The target is a limonene-1,2-epoxide hydrolase family protein from Nevskia, possibly a single domain of it.

Target sequence: MTAQQTVEAFIANWPKADRFYPCVREYFTADCLYENIGVSKTTGPEEAIAWFTMMSTQLPFVSIDVDMLAIAAVGDTVLTERIDYLKDKDGNTLLTIPLMGIFKLRDGKICEWRDYFDTTPFKG

Starting nanobody (VHH), numbered sequentially along the chain: DVQLQESGGGLVQAGGSLRLSCAASGSLSDFFTVGWWRQAPGKEREFVARILFGDDTELADSVKGRFTISIDSAENTLALQMNRLKPEDTAVYYCFARFLDKYWGQGTQVTVSS

Modelled complex:
């Protein structure tokens, strides 16, 4: 699969509540750097899952619907413009996040993922 | 559910110092924002100081150079060091924590006499 196809396959898991944590384990390298810019940094799939779990105690999302506005690849780097919709178990949208995301691949797995979004709503 | 408990308020003469502390029942590192707001009688609650994830520190202009905010990771407490206090600093001071949900402490009174 191309780098872009791998990222698209990864994100295709997010709307499915029973696939979100498993796909992180499946697609991440053991040393994957996952960053929400100005918000969080994790290394490896288990730290990322722990962070998502902690976030779900504050906002009980179980899945993420994605509107992919643009996607492009330069070698093993994939650039995405997305709107992420965090959904509860009943399908209600709890949070809508427009963002730009960068993915870097190594040996067919994600080794770096950085999401850039407006953090002003979380300051106060 | 996160609970925040302030301490260290009191009466102090102008020019004096106080140190406020806030104990949290959950890890302060789990929040995007931890900080202090204050409310004087008849006024709206106003921002004083905060620490953003990534250790960015922000202070209101009225307290810059006089107040310092810090986290003690070992004790899981948020502190506000208030120096060169002025009567205008008289307010109830609230500990605040937020990521997706907002959490407030009960407040601690700071009274600065001339």
């Amino acid at each position: 699969m191309t780098a872009q196809q791998t990222v698209e396959a990864f994100i295709a898991n997010w709307p499915k509540a029973d696939r979100f944590y498993p796909c992180v384990r499946e697609y991440f390298t053991a040393d994957c750097l996952y960053e929400n810019i100005g918000v969080s940094k994790t290394t490896g799939p288990e730290e990322a899952i722990a962070w998502f779990t902690m976030m779900s105690t504050q906002l009980p999302f179980v899945s993420i619907d994605v509107d992919m506005l643009a996607i492009a690849a330069v070698g093993d780097t994939v650039l995405t413009e997305r709107i992420d919709y965090l959904k509860d178990k009943d399908g209600n949208t709890l949070l809508t996040i427009p963002l730009m995301g960068i993915f870097k691949l190594r040996d067919g797995k994600i080794c770096e993922w950085r999401d850039y979004f407006d953090t002003t709503p979380f300051k106060g | 559910d996160v609970q925040l408990q302030e301490s260290g308020g009191g009466l102090v003469q102008a020019g004096g110092s106080l140190r406020l502390s806030c104990a949290a029942s959950g890890s302060l590192s789990d929040f995007f924002t931890v900080g202090w707001w204050r409310q004087a009688p008849g006024k709206e609650r106003e921002f004083v100081a905060r620490i953003l994830f990534g250790d960015d520190t922000e202070l209101a202009d009225s307290v810059k150079g006089r107040f310092t905010i810090s986290i003690d990771s070992a004790e899981n407490t948020l502190a506000l060091q208030m120096n060169r206090l002025k009567p205008e600093d008289t307010a109830v001071y609230y500990c605040f924590a937020r990521f997706l949900d907002k959490y407030w402490g009960q407040g601690t009174q700071v009274t600065v006499s001339s």

All structures and binding changes described here are computed predictions, not laboratory measurements.

## Step 1: E58->Q

The E58->Q variant is predicted to bind more weakly than the starting design, which serves as the current lead. Binder E58, in CDR2, forms a salt bridge with target K123. Glutamine is similar in size but uncharged, and the variant cannot be placed on the target with confidence. The charge pairing therefore seems to matter, and E58 stays.

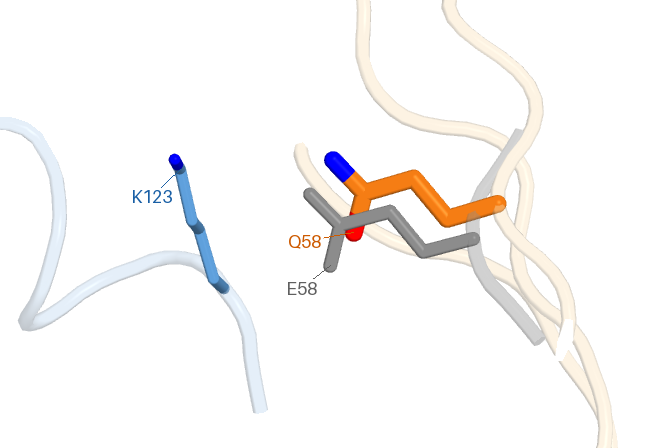
Binder mutation E58->Q beside target K123, with the old side chain in gray, the new one in orange and target residues in blue. Each close-up shows one of several predicted models, with close polar atoms joined by dashes; a bond that most other predictions lack is treated as absent in the text.

## Step 2: F99->I + L100->Y

Judged against the current lead, F99->I + L100->Y confers diminished predicted binding. In CDR3, F99 lies against target V39, W51, M55 and F122, and L100 against M55, Q58, L59 and F122. The variant has no reliable binding geometry. Either losing the ring at 99 or adding a bulky, hydroxyl-bearing one at 100 could disturb this largely nonpolar fit, and neither is kept.

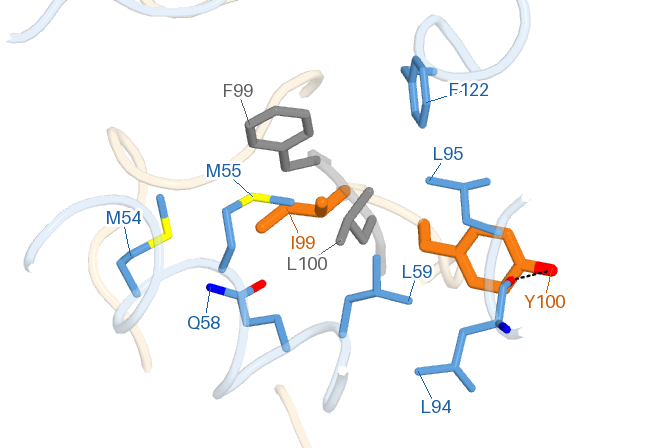
F99->I + L100->Y among target M54, M55, Q58, L59, L94, L95 and F122.

## Step 3: D30->F + F53->I

Under D30->F + F53->I, modelled binding is worse. D30 in CDR1 touches target M54, while F53 in CDR2 covers target G38, V39 and S40. With both replaced, the position of the nanobody becomes uncertain. The effects cannot be separated, and the lead is unchanged.

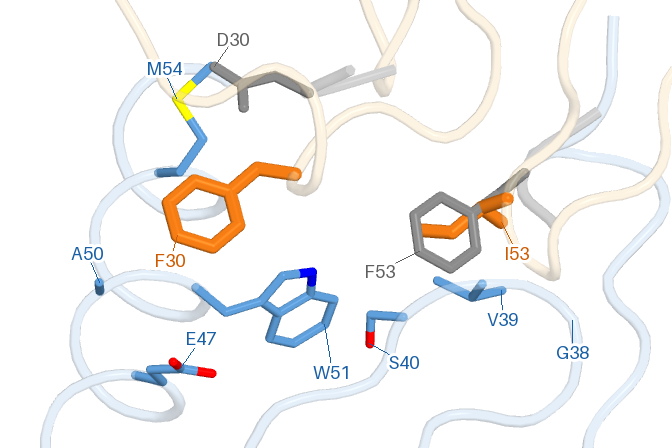
D30->F + F53->I near target G38, V39, S40, W51 and M54.

## Step 4: F32->R + D101->Y

Following F32->R + D101->Y, the binder is expected to hold the target less tightly. F32 in CDR1 nestles among target V39, T119, F122 and K123, whereas D101 in CDR3 only grazes target Q58. No dependable complex emerges, and the pair is dropped. A positive charge in that partly nonpolar site, beside a lysine, is a plausible cause, although D101->Y may contribute.

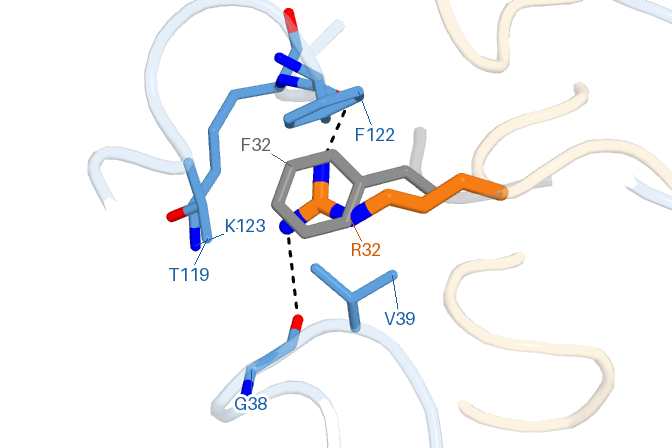
F32->R with target G38, V39, T119, F122 and K123.

## Step 5: D30->W + T33->E

The D30->W + T33->E variant is predicted to show weaker binding than the current lead. Besides replacing the side chain next to target M54, it removes T33 of CDR1, which hydrogen-bonds to the backbone of target F122 and K123. Its placement is unresolved. Either larger side chain might crowd the interface, and both are discarded.

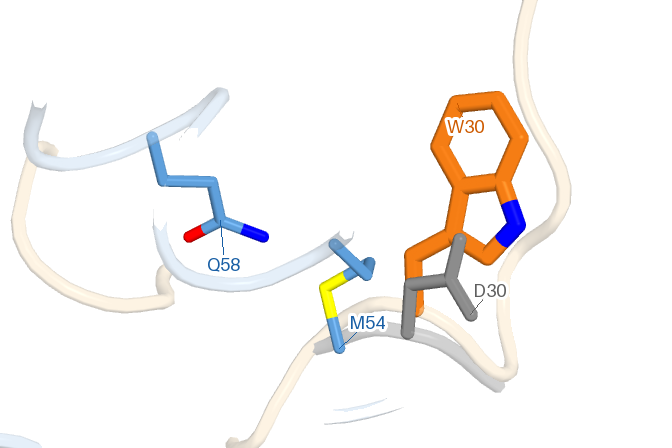
D30->W near target M54 and Q58, with the variant laid onto the earlier design's pose.

## Step 6: F32->L

Compared with the current lead, F32->L confers diminished predicted binding. Leucine keeps the position hydrophobic, yet no trustworthy arrangement with the target remains. The site formed by target V39, T119, F122 and K123 appears to need the size or flat face of a ring, so F32 stays.

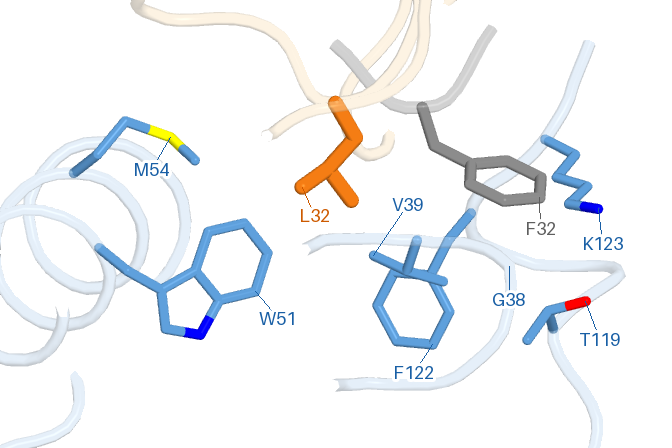
F32->L with target V39, T119, F122, K123 and neighboring residues.

## Step 7: R50->H

Under R50->H, computed binding is worse. R50 in CDR2 lies along target K123 and hydrogen-bonds to its backbone. Histidine is shorter and mostly neutral, so it probably cannot reproduce that bond. The variant finds no convincing binding mode and is set aside.

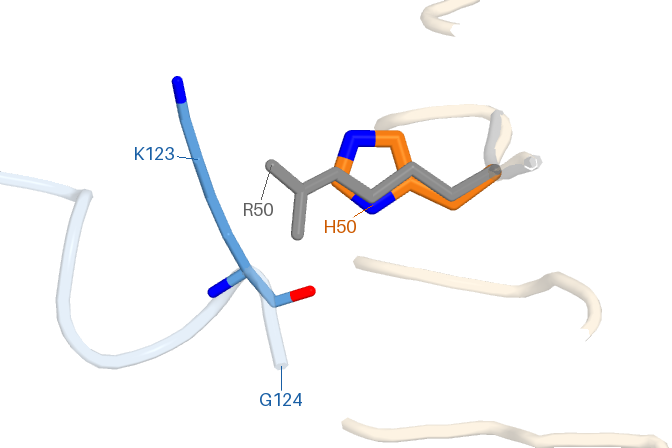
R50->H near target K123 and G124, with the variant superimposed on the earlier design's pose.

## Step 8: F31->L

Following F31->L, the binder is predicted to bind less tightly. F31 in CDR1 only brushes target Q58, so its contacts do not explain why the modelled complex becomes uncertain. The ring may help shape the loop, and it is retained.

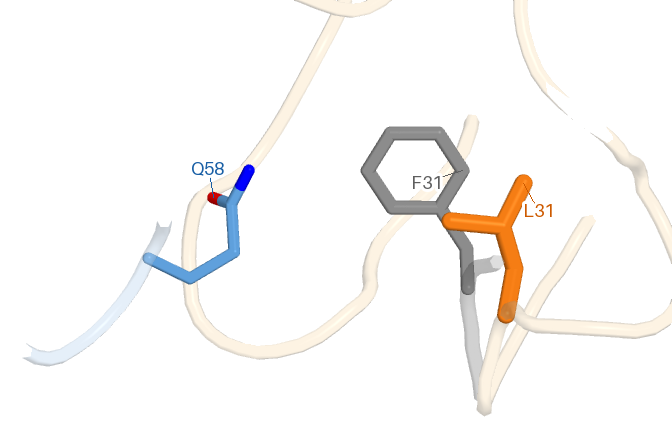
F31->L beside target Q58.

## Step 9: F53->M + G54->L

The F53->M + G54->L variant is predicted to show stronger binding than the current lead. Binder G54 in CDR2 has no steady target contact, but leucine there takes over the target G38, V39 and S40 patch previously covered by F53. The flexible M53 meets target V39, W51 and M54. In CDR3, R98 gains contact with target G124, while F99 loses V39 and L100 loses F122.

CDR2 now covers more hydrophobic surface, which likely outweighs those losses, though neither mutation can be credited alone. Both are carried forward in the new lead.

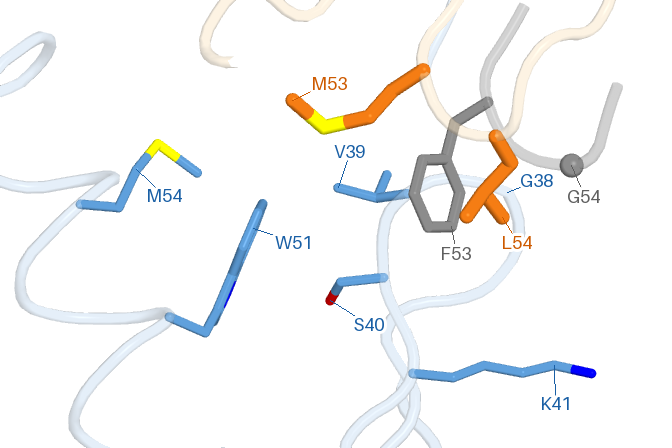
F53->M + G54->L against target G38, V39, S40, W51 and M54.

## Step 10: F31->G + T33->D

Judged against the current lead, F31->G + T33->D confers greatly diminished predicted binding. In this lead, F31 rests against target Q58, and T33 hydrogen-bonds to the backbone of target F122 and touches K123. The variant cannot be positioned reliably and is dropped. Glycine may loosen CDR1, aspartate may disrupt the hydrogen bond, or both.

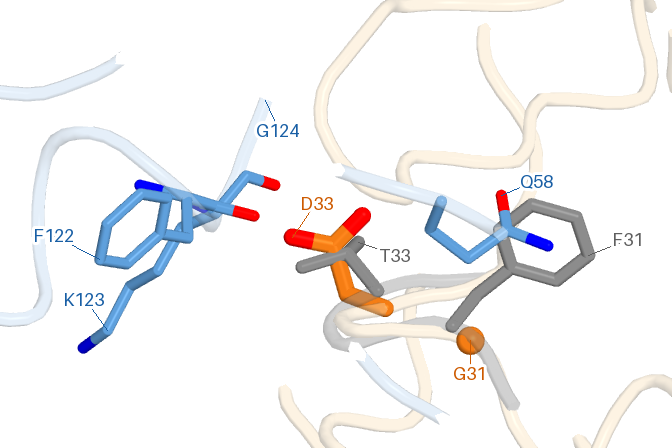
F31->G + T33->D near target Q58, F122, K123 and G124, overlaid on the earlier design's pose.

## Step 11: F99->W

Under F99->W, modelled binding is far better. In the current lead, F99 contacts target M55 and Q58. Tryptophan keeps M55 and trades Q58 for V39, L59 and F122. Binder L100 also gains target L94 and L95, and binder D30 gains target T57. The larger indole ring seems to fill this hydrophobic site more completely and to settle CDR3 against the target's leucines. W99 joins the lead.

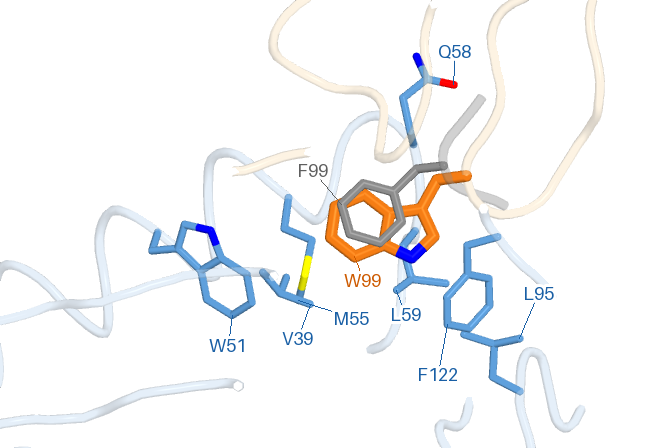
F99->W among target V39, W51, M55, Q58, L59, L95 and F122.

## Step 12: D30->V

Following D30->V, the binder is expected to bind more tightly. D30 touches target T57, whereas valine sits against M54, M55 and Q58 in the same helical region, and binder W99 gains target W51. A compact nonpolar group probably suits the methionines better than a carboxylate does. The aromatic replacements in steps 3 and 5 may have been too large, but their partner mutations leave that open. V30 is carried forward.

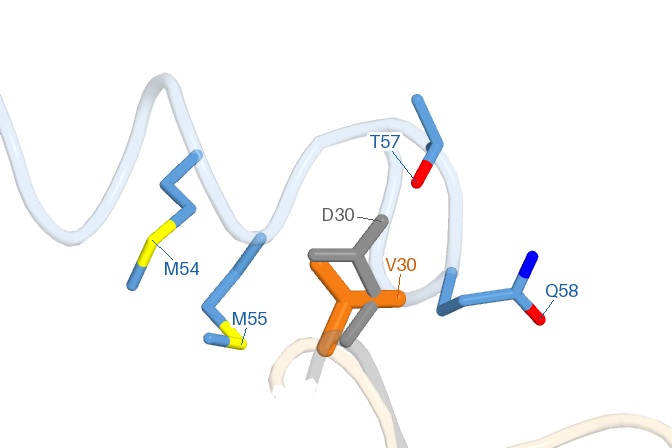
D30->V beside target M54, M55, T57 and Q58.

## Step 13: T57->I

The T57->I variant is expected to bind on par with the current lead. Neither threonine nor isoleucine at this position in the binder's CDR2 makes steady contact with the target. Added hydrophobicity apparently offers little without a surface to bury it against, and the lead keeps T57.

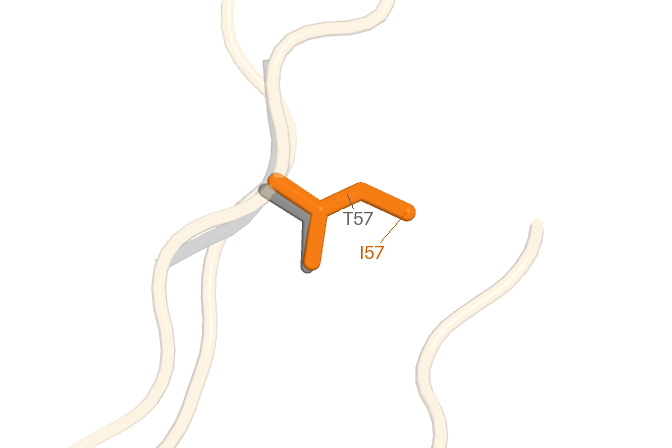
Binder mutation T57->I, with no target residue close enough to be drawn.

## Step 14: F32->I

Relative to the current lead, F32->I confers much weaker predicted binding. The ring's contacts with target V39, T119 and F122 give way to an uncertain complex. As with leucine in step 6, an aliphatic side chain seems a poor substitute for the aromatic one, and F32 remains.

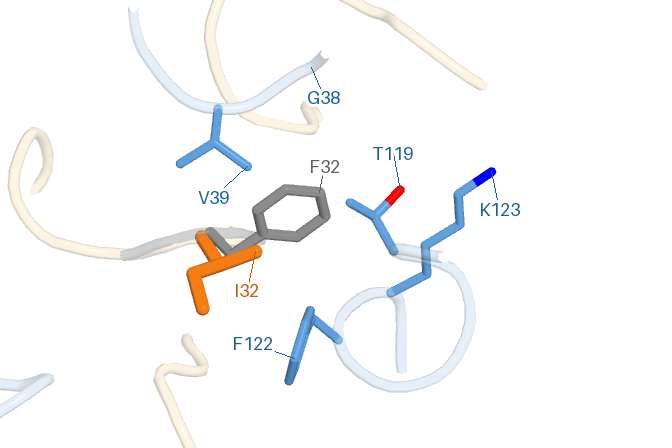
F32->I near target G38, V39, T119, F122 and K123, laid onto the earlier design's pose.

## Step 15: T33->Y

Under T33->Y, computed binding is far worse, and the variant has no well-defined place on the target. Tyrosine retains a hydroxyl but holds it much farther out, probably too far for threonine's hydrogen bond to the target F122 backbone, and its ring may crowd K123. A need for a small, neutral hydrogen-bonding residue would also fit the glutamate and aspartate variants. T33 stays.

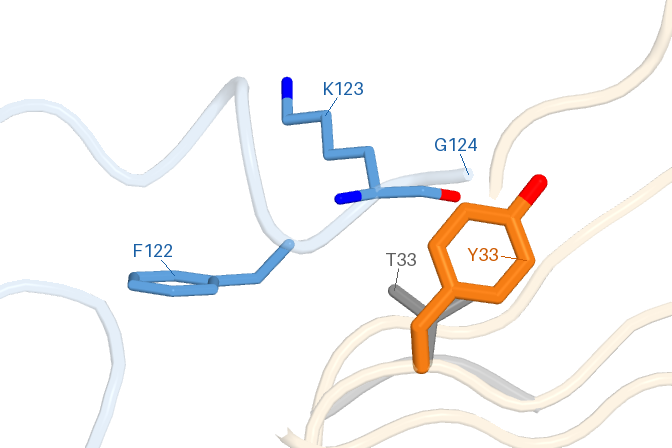
T33->Y near target F122, K123 and G124, superimposed on the earlier design's pose.

## Step 16: L100->Q

Following L100->Q, the binder is predicted to bind far less tightly. L100 sits in a cluster of target leucines, L59, L94 and L95. Glutamine still reaches L59 and L94 but loses L95. Burying a polar amide against nonpolar side chains likely costs hydration with little in return, so L100 is kept.

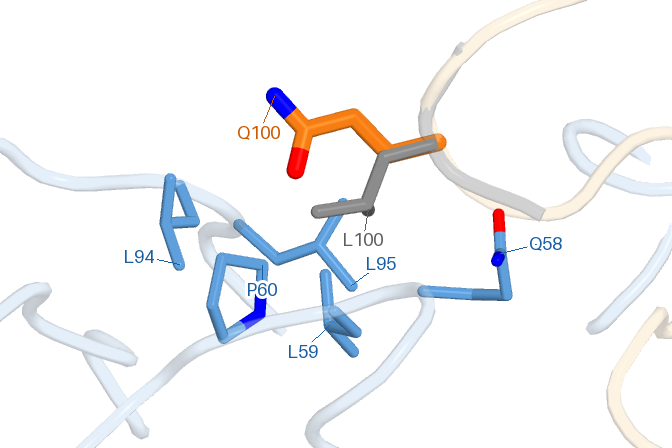
L100->Q with target Q58, L59, P60, L94 and L95.

## Step 17: R98->W + W99->F

The R98->W + W99->F variant is predicted to show far weaker binding than the current lead. R98 hydrogen-bonds to the backbone of target P121 and G124, and W99 contacts target V39, W51, M55 and L59. The variant yields no credible complex and is discarded. Reversing step 11 probably accounts for some of the loss, so the cost of removing the arginine cannot be isolated.

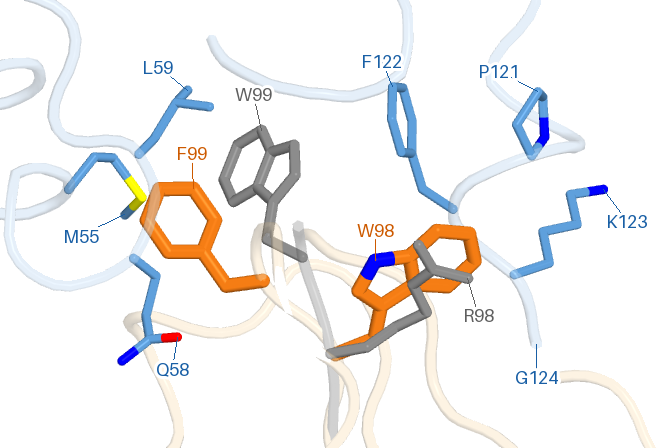
R98->W + W99->F near target M55, L59, P121, F122 and G124, overlaid on the earlier design's pose.

## Step 18: L52->K

Judged against the current lead, L52->K confers sharply diminished predicted binding. L52 in CDR2 leans against target K123. A lysine here would put like charges side by side and could compete for binder E58, which may explain why the binding geometry becomes unreliable. L52 is retained.

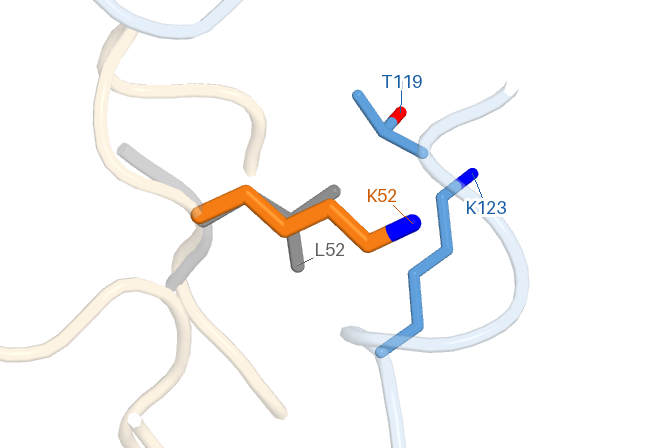
L52->K near target T119 and K123, laid onto the earlier design's pose.

## Step 19: L100->N

Under L100->N, modelled binding is far worse. Asparagine only skims target Q58, L59 and L94, and no longer reaches L95. Binder M53 also loses target M55, and binder W99 loses target W51. Together with step 16, this suggests that the leucine cluster needs a nonpolar partner. The lead is unchanged.

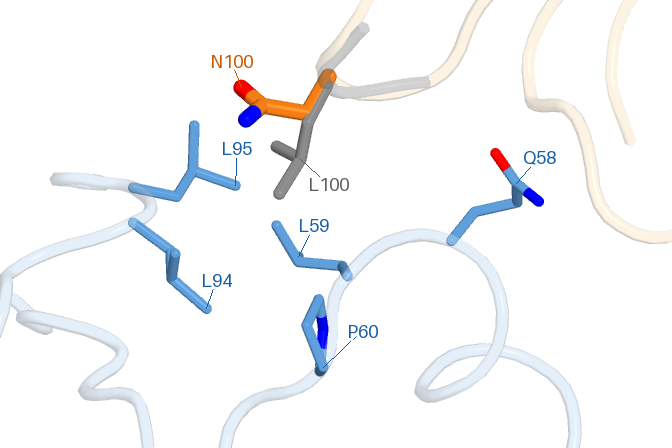
L100->N with target Q58, L59, P60, L94 and L95.

## The final design and its target

The best design is the lead from step 12, carrying D30->V + F53->M + G54->L + F99->W. It is predicted to bind far better than the starting nanobody, with a confidently modelled interface.

Final sequence: DVQLQESGGGLVQAGGSLRLSCAASGSLSVFFTVGWWRQAPGKEREFVARILMLDDTELADSVKGRFTISIDSAENTLALQMNRLKPEDTAVYYCFARWLDKYWGQGTQVTVSS

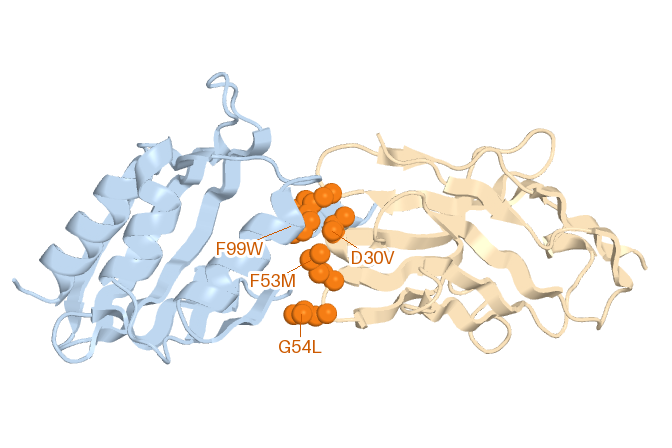
The whole final complex, with the target in pale blue, the binder in pale orange and side chains that differ from the start as orange spheres.

The predictions favor a binder that covers two regions of this target. One is a hydrophobic surface made of V39, W51, M54, M55, L59, L94 and L95. Here they favor a large aromatic at binder position 99, leucine at 100, a compact nonpolar residue at 30, and methionine with leucine at 53 and 54, which were tested only as a pair.

The other is the end of the target chain shown, P121 to G124. Binder T33, R50 and R98 hydrogen-bond to its backbone, L52 and E58 supply nonpolar contact and a counter-charge for K123, and W37 and F96 flank G124. The ring of binder F32 bridges the two regions, and phenylalanine is also preferred at 31.

The predictions argue against polar amides at binder position 100, aliphatic replacements at 31 or 32, bulk at 33, histidine at 50, a positive charge at 52 and loss of the negative charge at 58. Added hydrophobicity is favored only where the target offers a nonpolar surface of matching shape.